The target is the restriction system protein Mrr-like N-terminal domain-containing protein from Clostridium perfringens, or possibly one domain of it: MSLQDDLLKKINRVRVIKREISIPAKYRSIYRIAQIALILNINGRSNTCSLKKINIIISAIDDDKQENDLLNFLDSKLNNPLIVRYDPAINRALTLAYAEGIVSVNKNGAFKLTDKGITLVNEIKEGNQYFIEDILKLNRIGKRLSENIIAESIKNRGI

The starting design is a minibinder of 64 residues: MDEETREIVKGAIIYRSKDLSKDFKVYSKEELDKFSDDELLELQDKLIKFYMKNPDKYPDGFFN

A model of the two together, with the target as the first chain:
């Protein structure tokens, strides 16, 4: 209890899953799964995103500078290639989401919301205050970050 | 599938098969490393179909 109070004071300096810092690892994974489900629904075509796209968008909603860089890229204000950094916490969340039937994986290796995943998204949008800012950020991106844009950005990175 | 996605799929199979061990074999990572991408996806599809049809046999869902 007193240890949780110390962590909460640090939350004011860190934009993370701050309301759940004192929460068991299971609940932190649940928060990430909810973010991924929202990404598939808001930013994916037919509720589907590649692993690369999920990682790009998660990085953007976790960090205001990365969000601004992505939005500037989409507005054609910057020609820098997109950087994809795989995060083990996201891979674990996807592992659990797939195991729980929230997402499926197609033969191309892309992740898609299942009917259970769509139900989860609807519940989040209807009554959950913890995702309001995340949803706003995801809506700013919308469907402008296509799989083709990601593929071309990665191709242009190499010689 | 790229290697990162393949690791996610294997992890999900291991995680879910432990809960369903009365009805499904519990796979090791070494056993799954020998599976093709199609075999892994088929195996997880079977696990998920059984899981979704038998809600009383799985752990707590997300968001109470």

All structures and binding outcomes here are predicted by computation, and none has been measured in an experiment.

The site centres on the target helix that carries N91 through E100, and the binder lays its helix 1 against it. Binder I8 sits among target L51, N91, L94, T95 and F111. A turn later, binder A12 meets target T95, Y98 and A99, and beyond it binder Y15 and R16 reach target L96, A99 and E100. The binder's helix 3 comes in alongside, with Q44 against target Y98, while its C-terminal loop brings F62 and F63 to target I30. Each mutant is built on the current lead, the best design so far, and compared with it, beginning with the starting design.

The first mutant, Y15L+Y51K, leaves computed binding about the same. Binder Y15 lies against target L96 and A99, and the leucine keeps only A99, although binder F63 now reaches target L96. In helix 3, binder Y51 merely grazes target E100, whereas the lysine forms a salt bridge with it. The changes may offset each other, or each may matter little. Neither is carried forward.

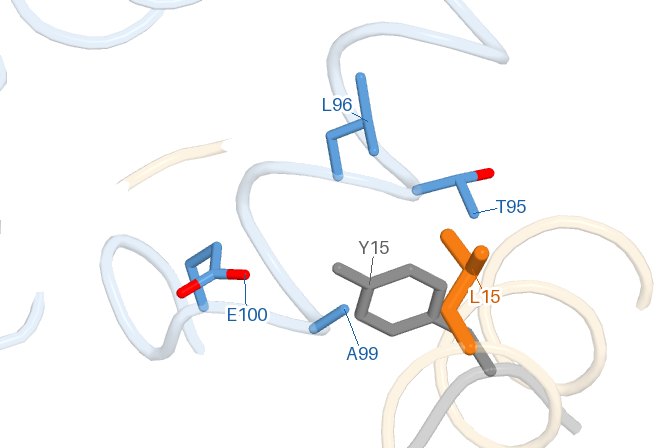
Y15L near target T95, L96, A99 and E100, with the old side chain in gray, the new one in orange and target residues in blue. Each close-up shows one of several predicted models, with close polar atoms joined by dashes; the text follows the consensus of the predictions, so the two can differ.

With F62L, computed binding goes down sharply. In the current lead, this loop phenylalanine rests against target I30, L96 and E100. The mutant cannot be placed reliably on the target, so there are no new contacts to inspect. Leucine is hydrophobic too, which suggests that this spot depends on the size or flat shape of the ring.

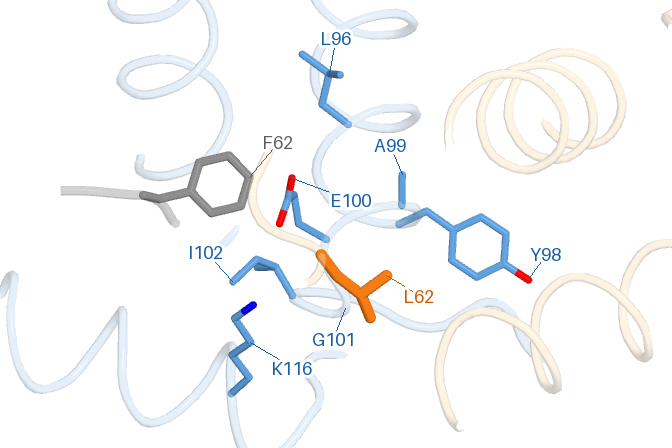
F62L, overlaid on the current lead's pose, near target L96, E100 and I102.

F62Y is also a far poorer predicted binder, with no dependable bound structure. Tyrosine preserves the ring that meets target I30, L96 and E100, adding only a hydroxyl. That group needs both room and a hydrogen-bond partner, so a snug, largely nonpolar site would account for both results at binder position 62.

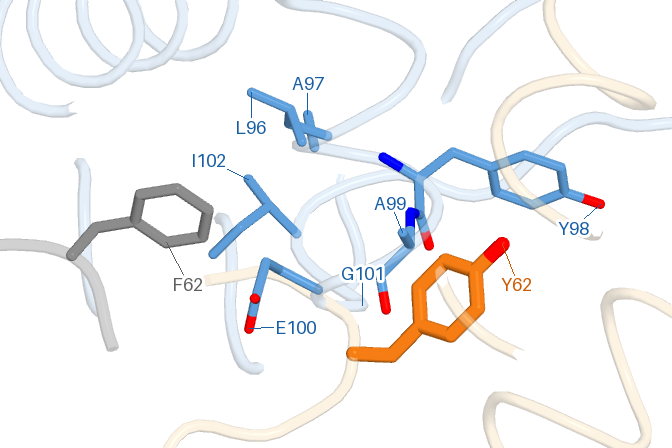
F62Y, overlaid on the current lead's pose, near target L96, A97, E100 and I102.

E4Y makes little difference to the prediction. Binder E4, early in helix 1, touches target Y86 and hydrogen-bonds to target N91. Tyrosine keeps the Y86 contact and gives up that bond, while elsewhere binder F63 gains a backbone hydrogen bond with target K10. The glutamate seems replaceable, but with no gain the current lead stays.

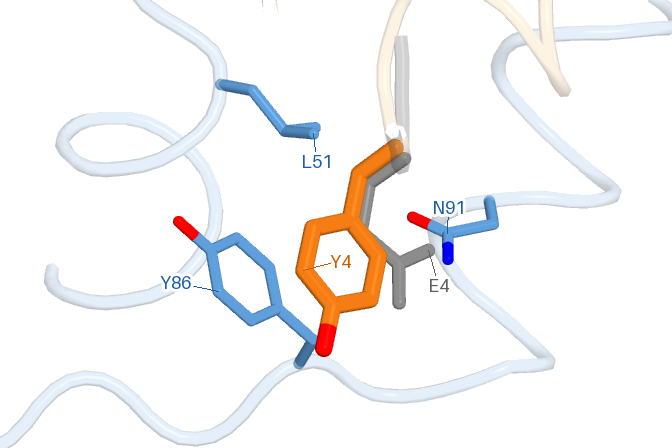
E4Y beside target L51, Y86 and N91.

A12S is expected to hurt a great deal. The methyl group of binder A12 fits against target T95, Y98 and A99, where the two helices meet, and the serine mutant yields no trustworthy complex. Burying a hydroxyl in such close quarters is probably costly, and serine also favors a helix less than alanine does.

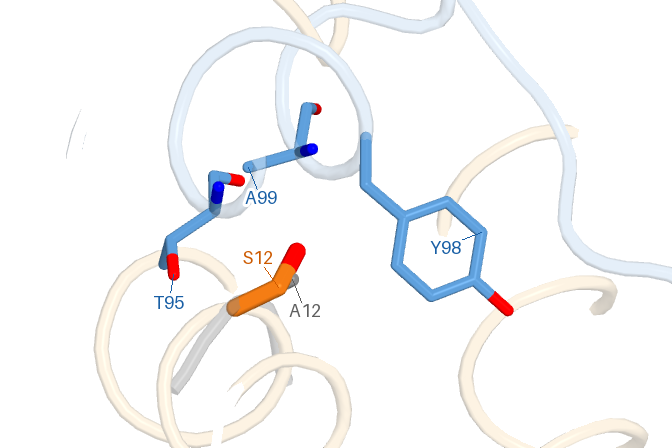
A12S, set onto the current lead's pose, facing target T95, Y98 and A99.

E4Q+G11E+M52E comes out level in the prediction and is not kept. Binder Q4 touches target Y86 as the glutamate does. Binder position 11 only brushes target T95, whether glycine or glutamate, and M52E removes a marginal contact with target K116. These positions appear to lie at the rim of the interface, where water can accommodate changes in charge.

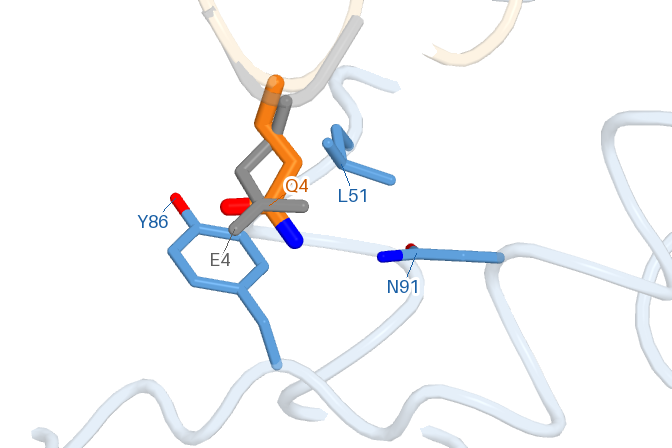
E4Q beside target L51, Y86 and N91.

A12V+Y58L+F63M falls far behind in the prediction, and its placement is uncertain. In the current lead, binder Y58 has no lasting contact with the target, F63 touches target I30, and A12 sits against the central target helix. Crowding by the branched valine is a plausible cause, but the loop substitutions may contribute as well.

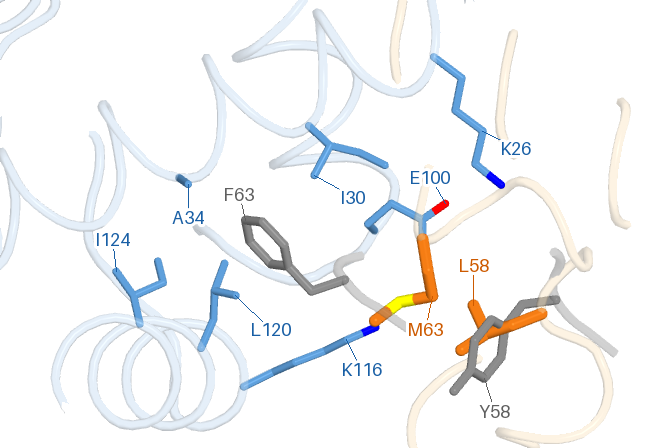
F63M and Y58L, overlaid on the current lead's pose, with target K26, I30, E100, K116 and L120.

Computed binding drops steeply with Y15T. The tyrosine covers target L96 and A99, and no reliable arrangement emerges with threonine. Recall that leucine is tolerated here, at least alongside Y51K, so an aromatic ring seems optional. Threonine is shorter, more polar than leucine and branched at its beta carbon, so it may both cover target A99 poorly and weaken helix 1.

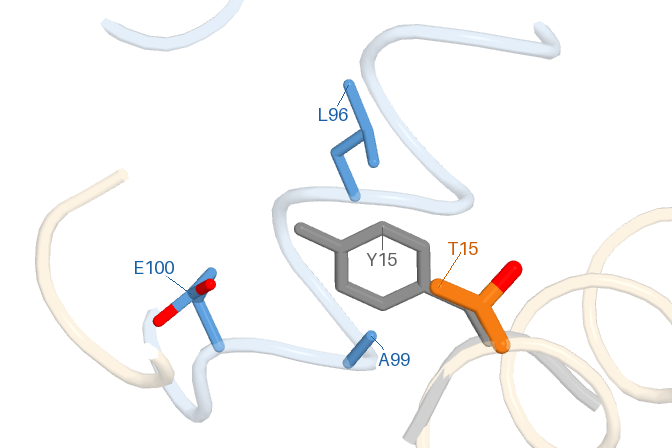
Y15T, set onto the current lead's pose, near target L96, A99 and E100.

Q44V gives a much poorer predicted binder. From helix 3, binder Q44 leans on target Y98 and hydrogen-bonds to its backbone. The mutant's complex is too uncertain to show what replaces this. A short, nonpolar, beta-branched side chain may be a poor neighbor for that backbone, though the result cannot tell us whether the hydrogen bond itself is needed.

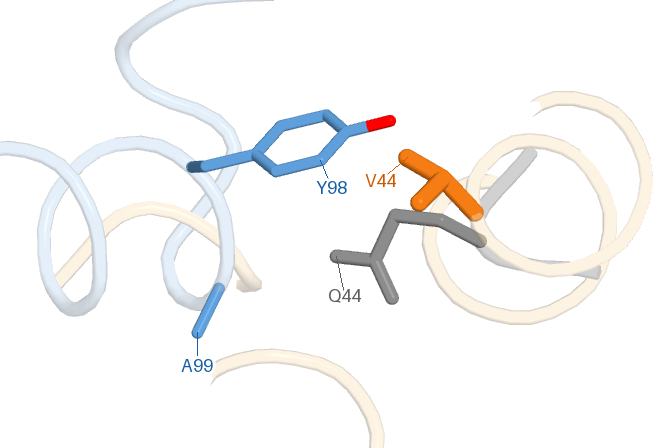
Q44V, overlaid on the current lead's pose, beside target Y98 and A99.

Q44V+M52D+N64F is likewise expected to hurt badly, and gives no credible bound structure. In the current lead, binder M52 scarcely reaches target K116 and the terminal N64 has no stable partner. Since Q44V alone causes a large predicted loss, the simplest reading is that the other substitutions fail to rescue it.

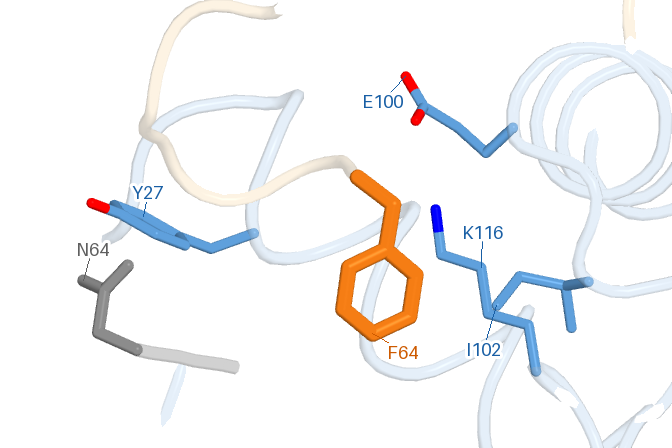
N64F, overlaid on the current lead's pose, with target Y27, E100, I102 and K116.

For D2S+I8T+Q44L, computed binding goes far down. No new contacts can be read with confidence, but the chemistry suggests several costs. Serine lacks the charge that pairs binder D2 with target K52, threonine brings a hydroxyl toward target L51, L94 and F111, and a leucine side chain offers nothing polar to the backbone of target Y98. Their shares of the loss cannot be separated.

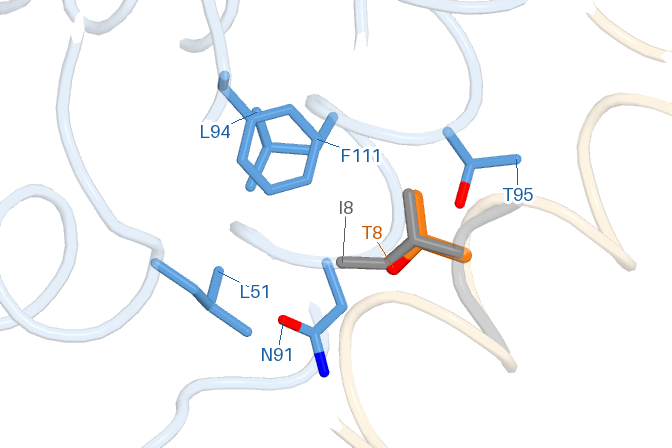
I8T, set onto the current lead's pose, among target L51, N91, L94, T95 and F111.

T5V+I8H+M52E also comes out far behind in the prediction, with no settled position on the target. In the current lead, binder T5 touches target G109 and F111, next to the mostly hydrophobic pocket that holds binder I8. A polar, rigid histidine in that pocket is the natural suspect, particularly as M52E has already appeared in a neutral mutant, but I8H is not tested alone.

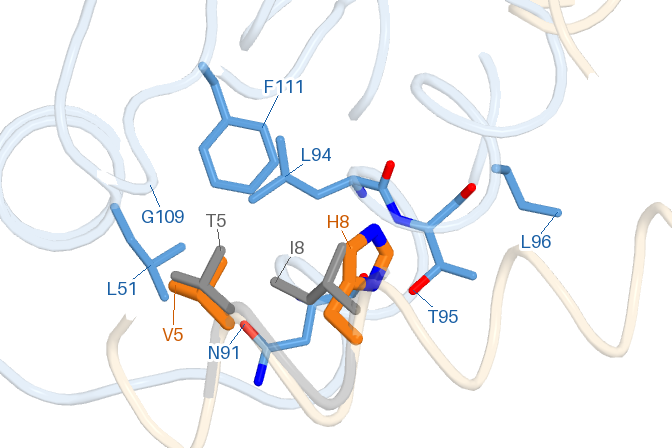
I8H and T5V, overlaid on the current lead's pose, near target L51, L94, G109 and F111.

A12V+R16Y is a far poorer predicted binder and cannot be positioned reliably. Binder R16 forms a salt bridge with target E100 and a hydrogen bond to the backbone of target A99, and tyrosine removes its charge. Valine again adds bulk where binder A12 meets target T95, Y98 and A99. Either could be responsible, although every replacement of A12 so far accompanies a large loss.

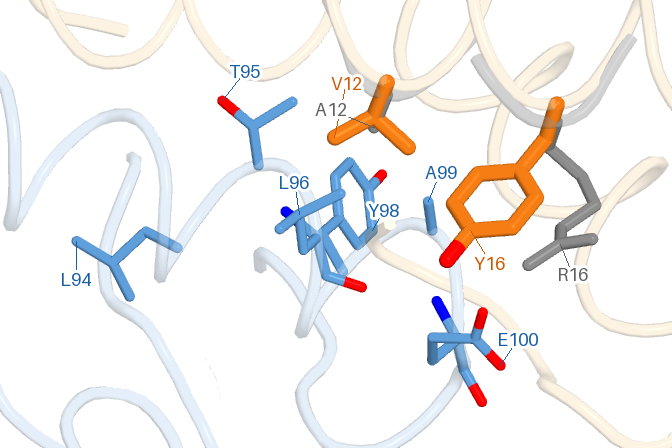
R16Y and A12V, set onto the current lead's pose, along target T95, Y98, A99 and E100.

D2E+G61L comes out ahead in the prediction and becomes the current lead. Binder E2 keeps the salt bridge with target K52 and, being longer than aspartate, can also hydrogen-bond to target Y86. In the C-terminal loop, G61 makes no lasting contact, whereas L61 settles against target I30 and E100, and binder F63 leaves I30. Added nonpolar contact and the new hydrogen bond are both plausible sources of the gain.

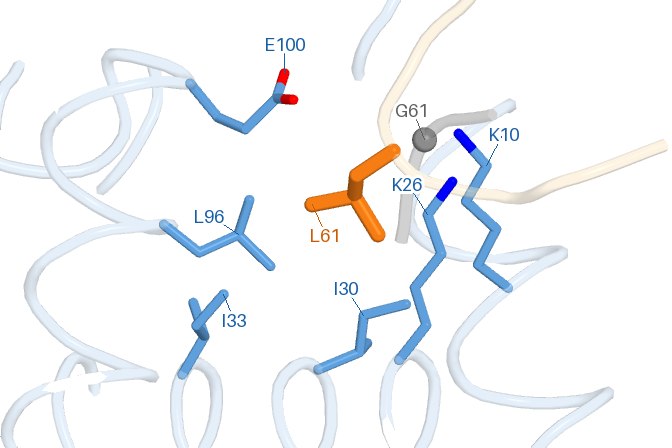
G61L, with the old binder overlaid on the new pose, near target K26, I30, L96 and E100.

With A12S+Q44R+L61F, computed binding falls heavily and the bound arrangement is unresolved. Arginine puts a long, charged side chain where binder Q44 meets target Y98, and phenylalanine enlarges the residue lying on target I30 and E100. A12S is very damaging by itself in the starting design and could explain this result, so we learn little about the other two.

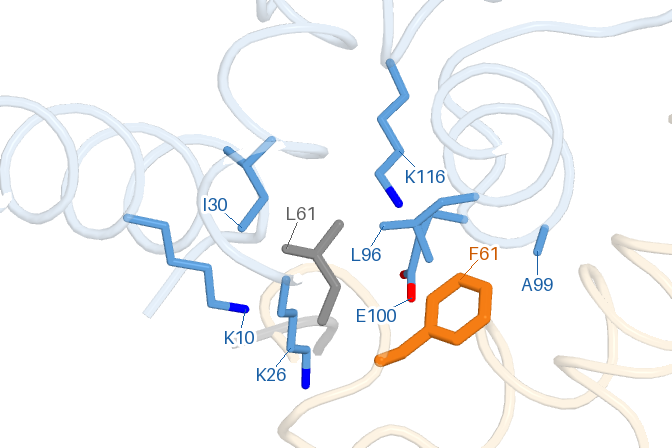
L61F, overlaid on the current lead's pose, near target K26, I30, L96 and E100.

T5V on its own is expected to help, and it joins the current lead. Valine has nearly the shape of threonine, with a methyl in place of the hydroxyl. It retains target G109 and F111 and adds target L51, probably extending the hydrophobic patch around binder I8. Elsewhere, binder E2 now rests against target Y86, and binder F63 against target K116. This result also strengthens the suspicion that I8H causes the loss in T5V+I8H+M52E.

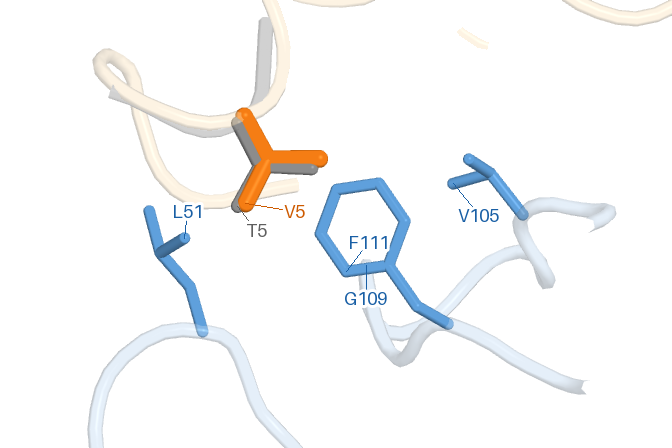
T5V among target L51, V105, G109 and F111.

I8V lowers computed binding and is set aside. Valine still meets target N91, L94, T95 and F111 but, being one carbon smaller, no longer reaches target L51. Binder E4 also loses its packing against target L51 and N91, and binder L61 loses target I30. The pocket seems to need filling, so hydrophobic character alone is not enough.

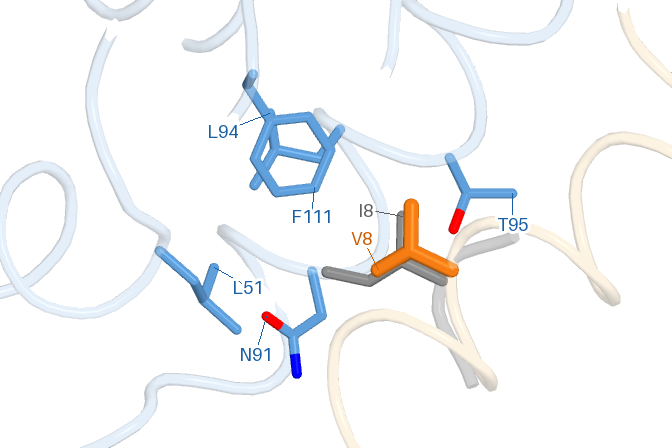
I8V among target L51, N91, L94, T95 and F111.

P55Q+L61R roughly ties with the current lead in the prediction and is not adopted. Binder L61 by now contacts target K26, I30, L96 and E100, while arginine only skims K26. Binder Q55 brushes target K116, where the proline has no steady partner. Binder D60 loses a salt bridge to target K116, binder F63 also leaves K116, and binder F62 trades target I102 for L96. The contacts do not explain why these losses cost so little.

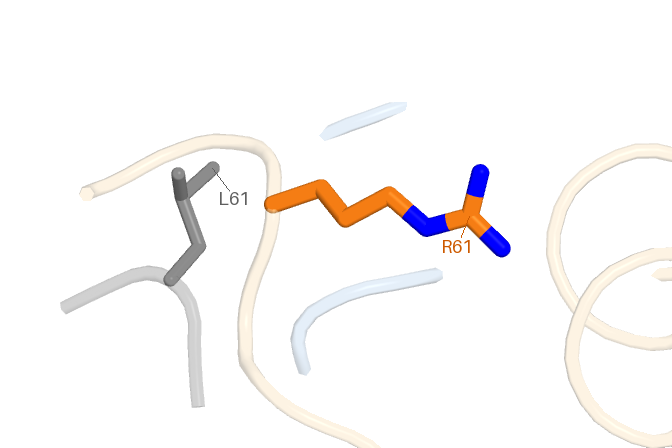
L61R, with the old binder overlaid on the new pose and no target residue near enough to draw.

R16L+Q44N+Y51K is a better predicted binder, and all three substitutions are kept. Binder L16 lies against target A99, giving up the arginine's hydrogen bond to that residue's backbone and its salt bridge with target E100. Binder K51 now forms a salt bridge with E100, replacing a hydrogen bond from Y51. Binder N44 stays on target Y98 without the backbone hydrogen bond, so that bond is dispensable in this setting. In the loop, binder F62 gains a backbone-to-backbone hydrogen bond with target Q4, and binder F63 reaches target M1 and S2. The lysine may free position 16 for nonpolar packing, but no substitution can be credited alone, and Y51K brings no gain when paired with Y15L.

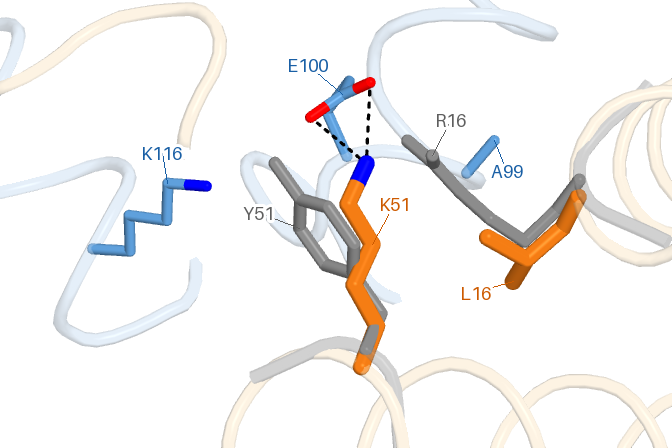
Y51K and R16L near target A99, E100 and K116.

The best design overall carries D2E+T5V+R16L+Q44N+Y51K+G61L. It is a far better predicted binder than the starting design, and its interface is modelled with confidence. Its sequence is: MEEEVREIVKGAIIYLSKDLSKDFKVYSKEELDKFSDDELLELNDKLIKFKMKNPDKYPDLFFN

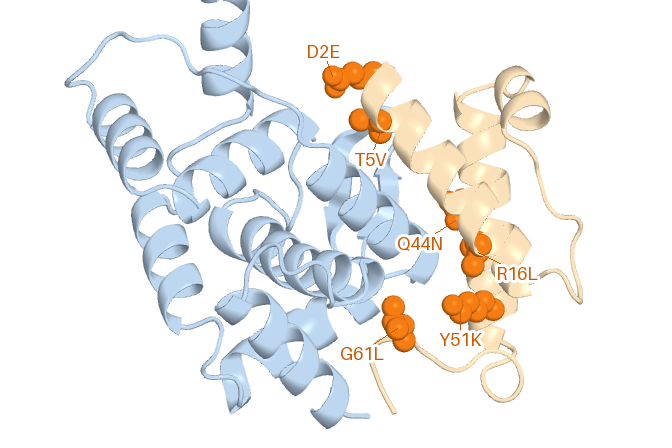
The whole final complex, with the target in pale blue, the binder in pale orange and side chains that differ from the start as orange spheres.

Against this target, the predictions favor a closely fitted nonpolar face on binder helix 1. That means valine at 5 against target L51 and F111, isoleucine at 8 to fill the neighboring pocket, and alanine at 12 against target T95, Y98 and A99. Binder position 15 appears to need a sizeable hydrophobic side chain over target A99. On helix 3, they favor an amide at 44 beside target Y98. Every lead also gives target E100 a positive partner, from binder position 16 or 51, and target K52 an acidic one from binder position 2.

In the binder's C-terminal loop, the predictions favor phenylalanine at 62, which ends up among target L7, I30, I33, E100, I102 and L120. Binder position 61 seems less exacting, as do 4, 11 and 52 at the rim. The binder changes to avoid are added polarity or bulk at 12, a smaller or polar residue at 8, threonine at 15, valine at 44, and even such close relatives of phenylalanine as leucine or tyrosine at 62.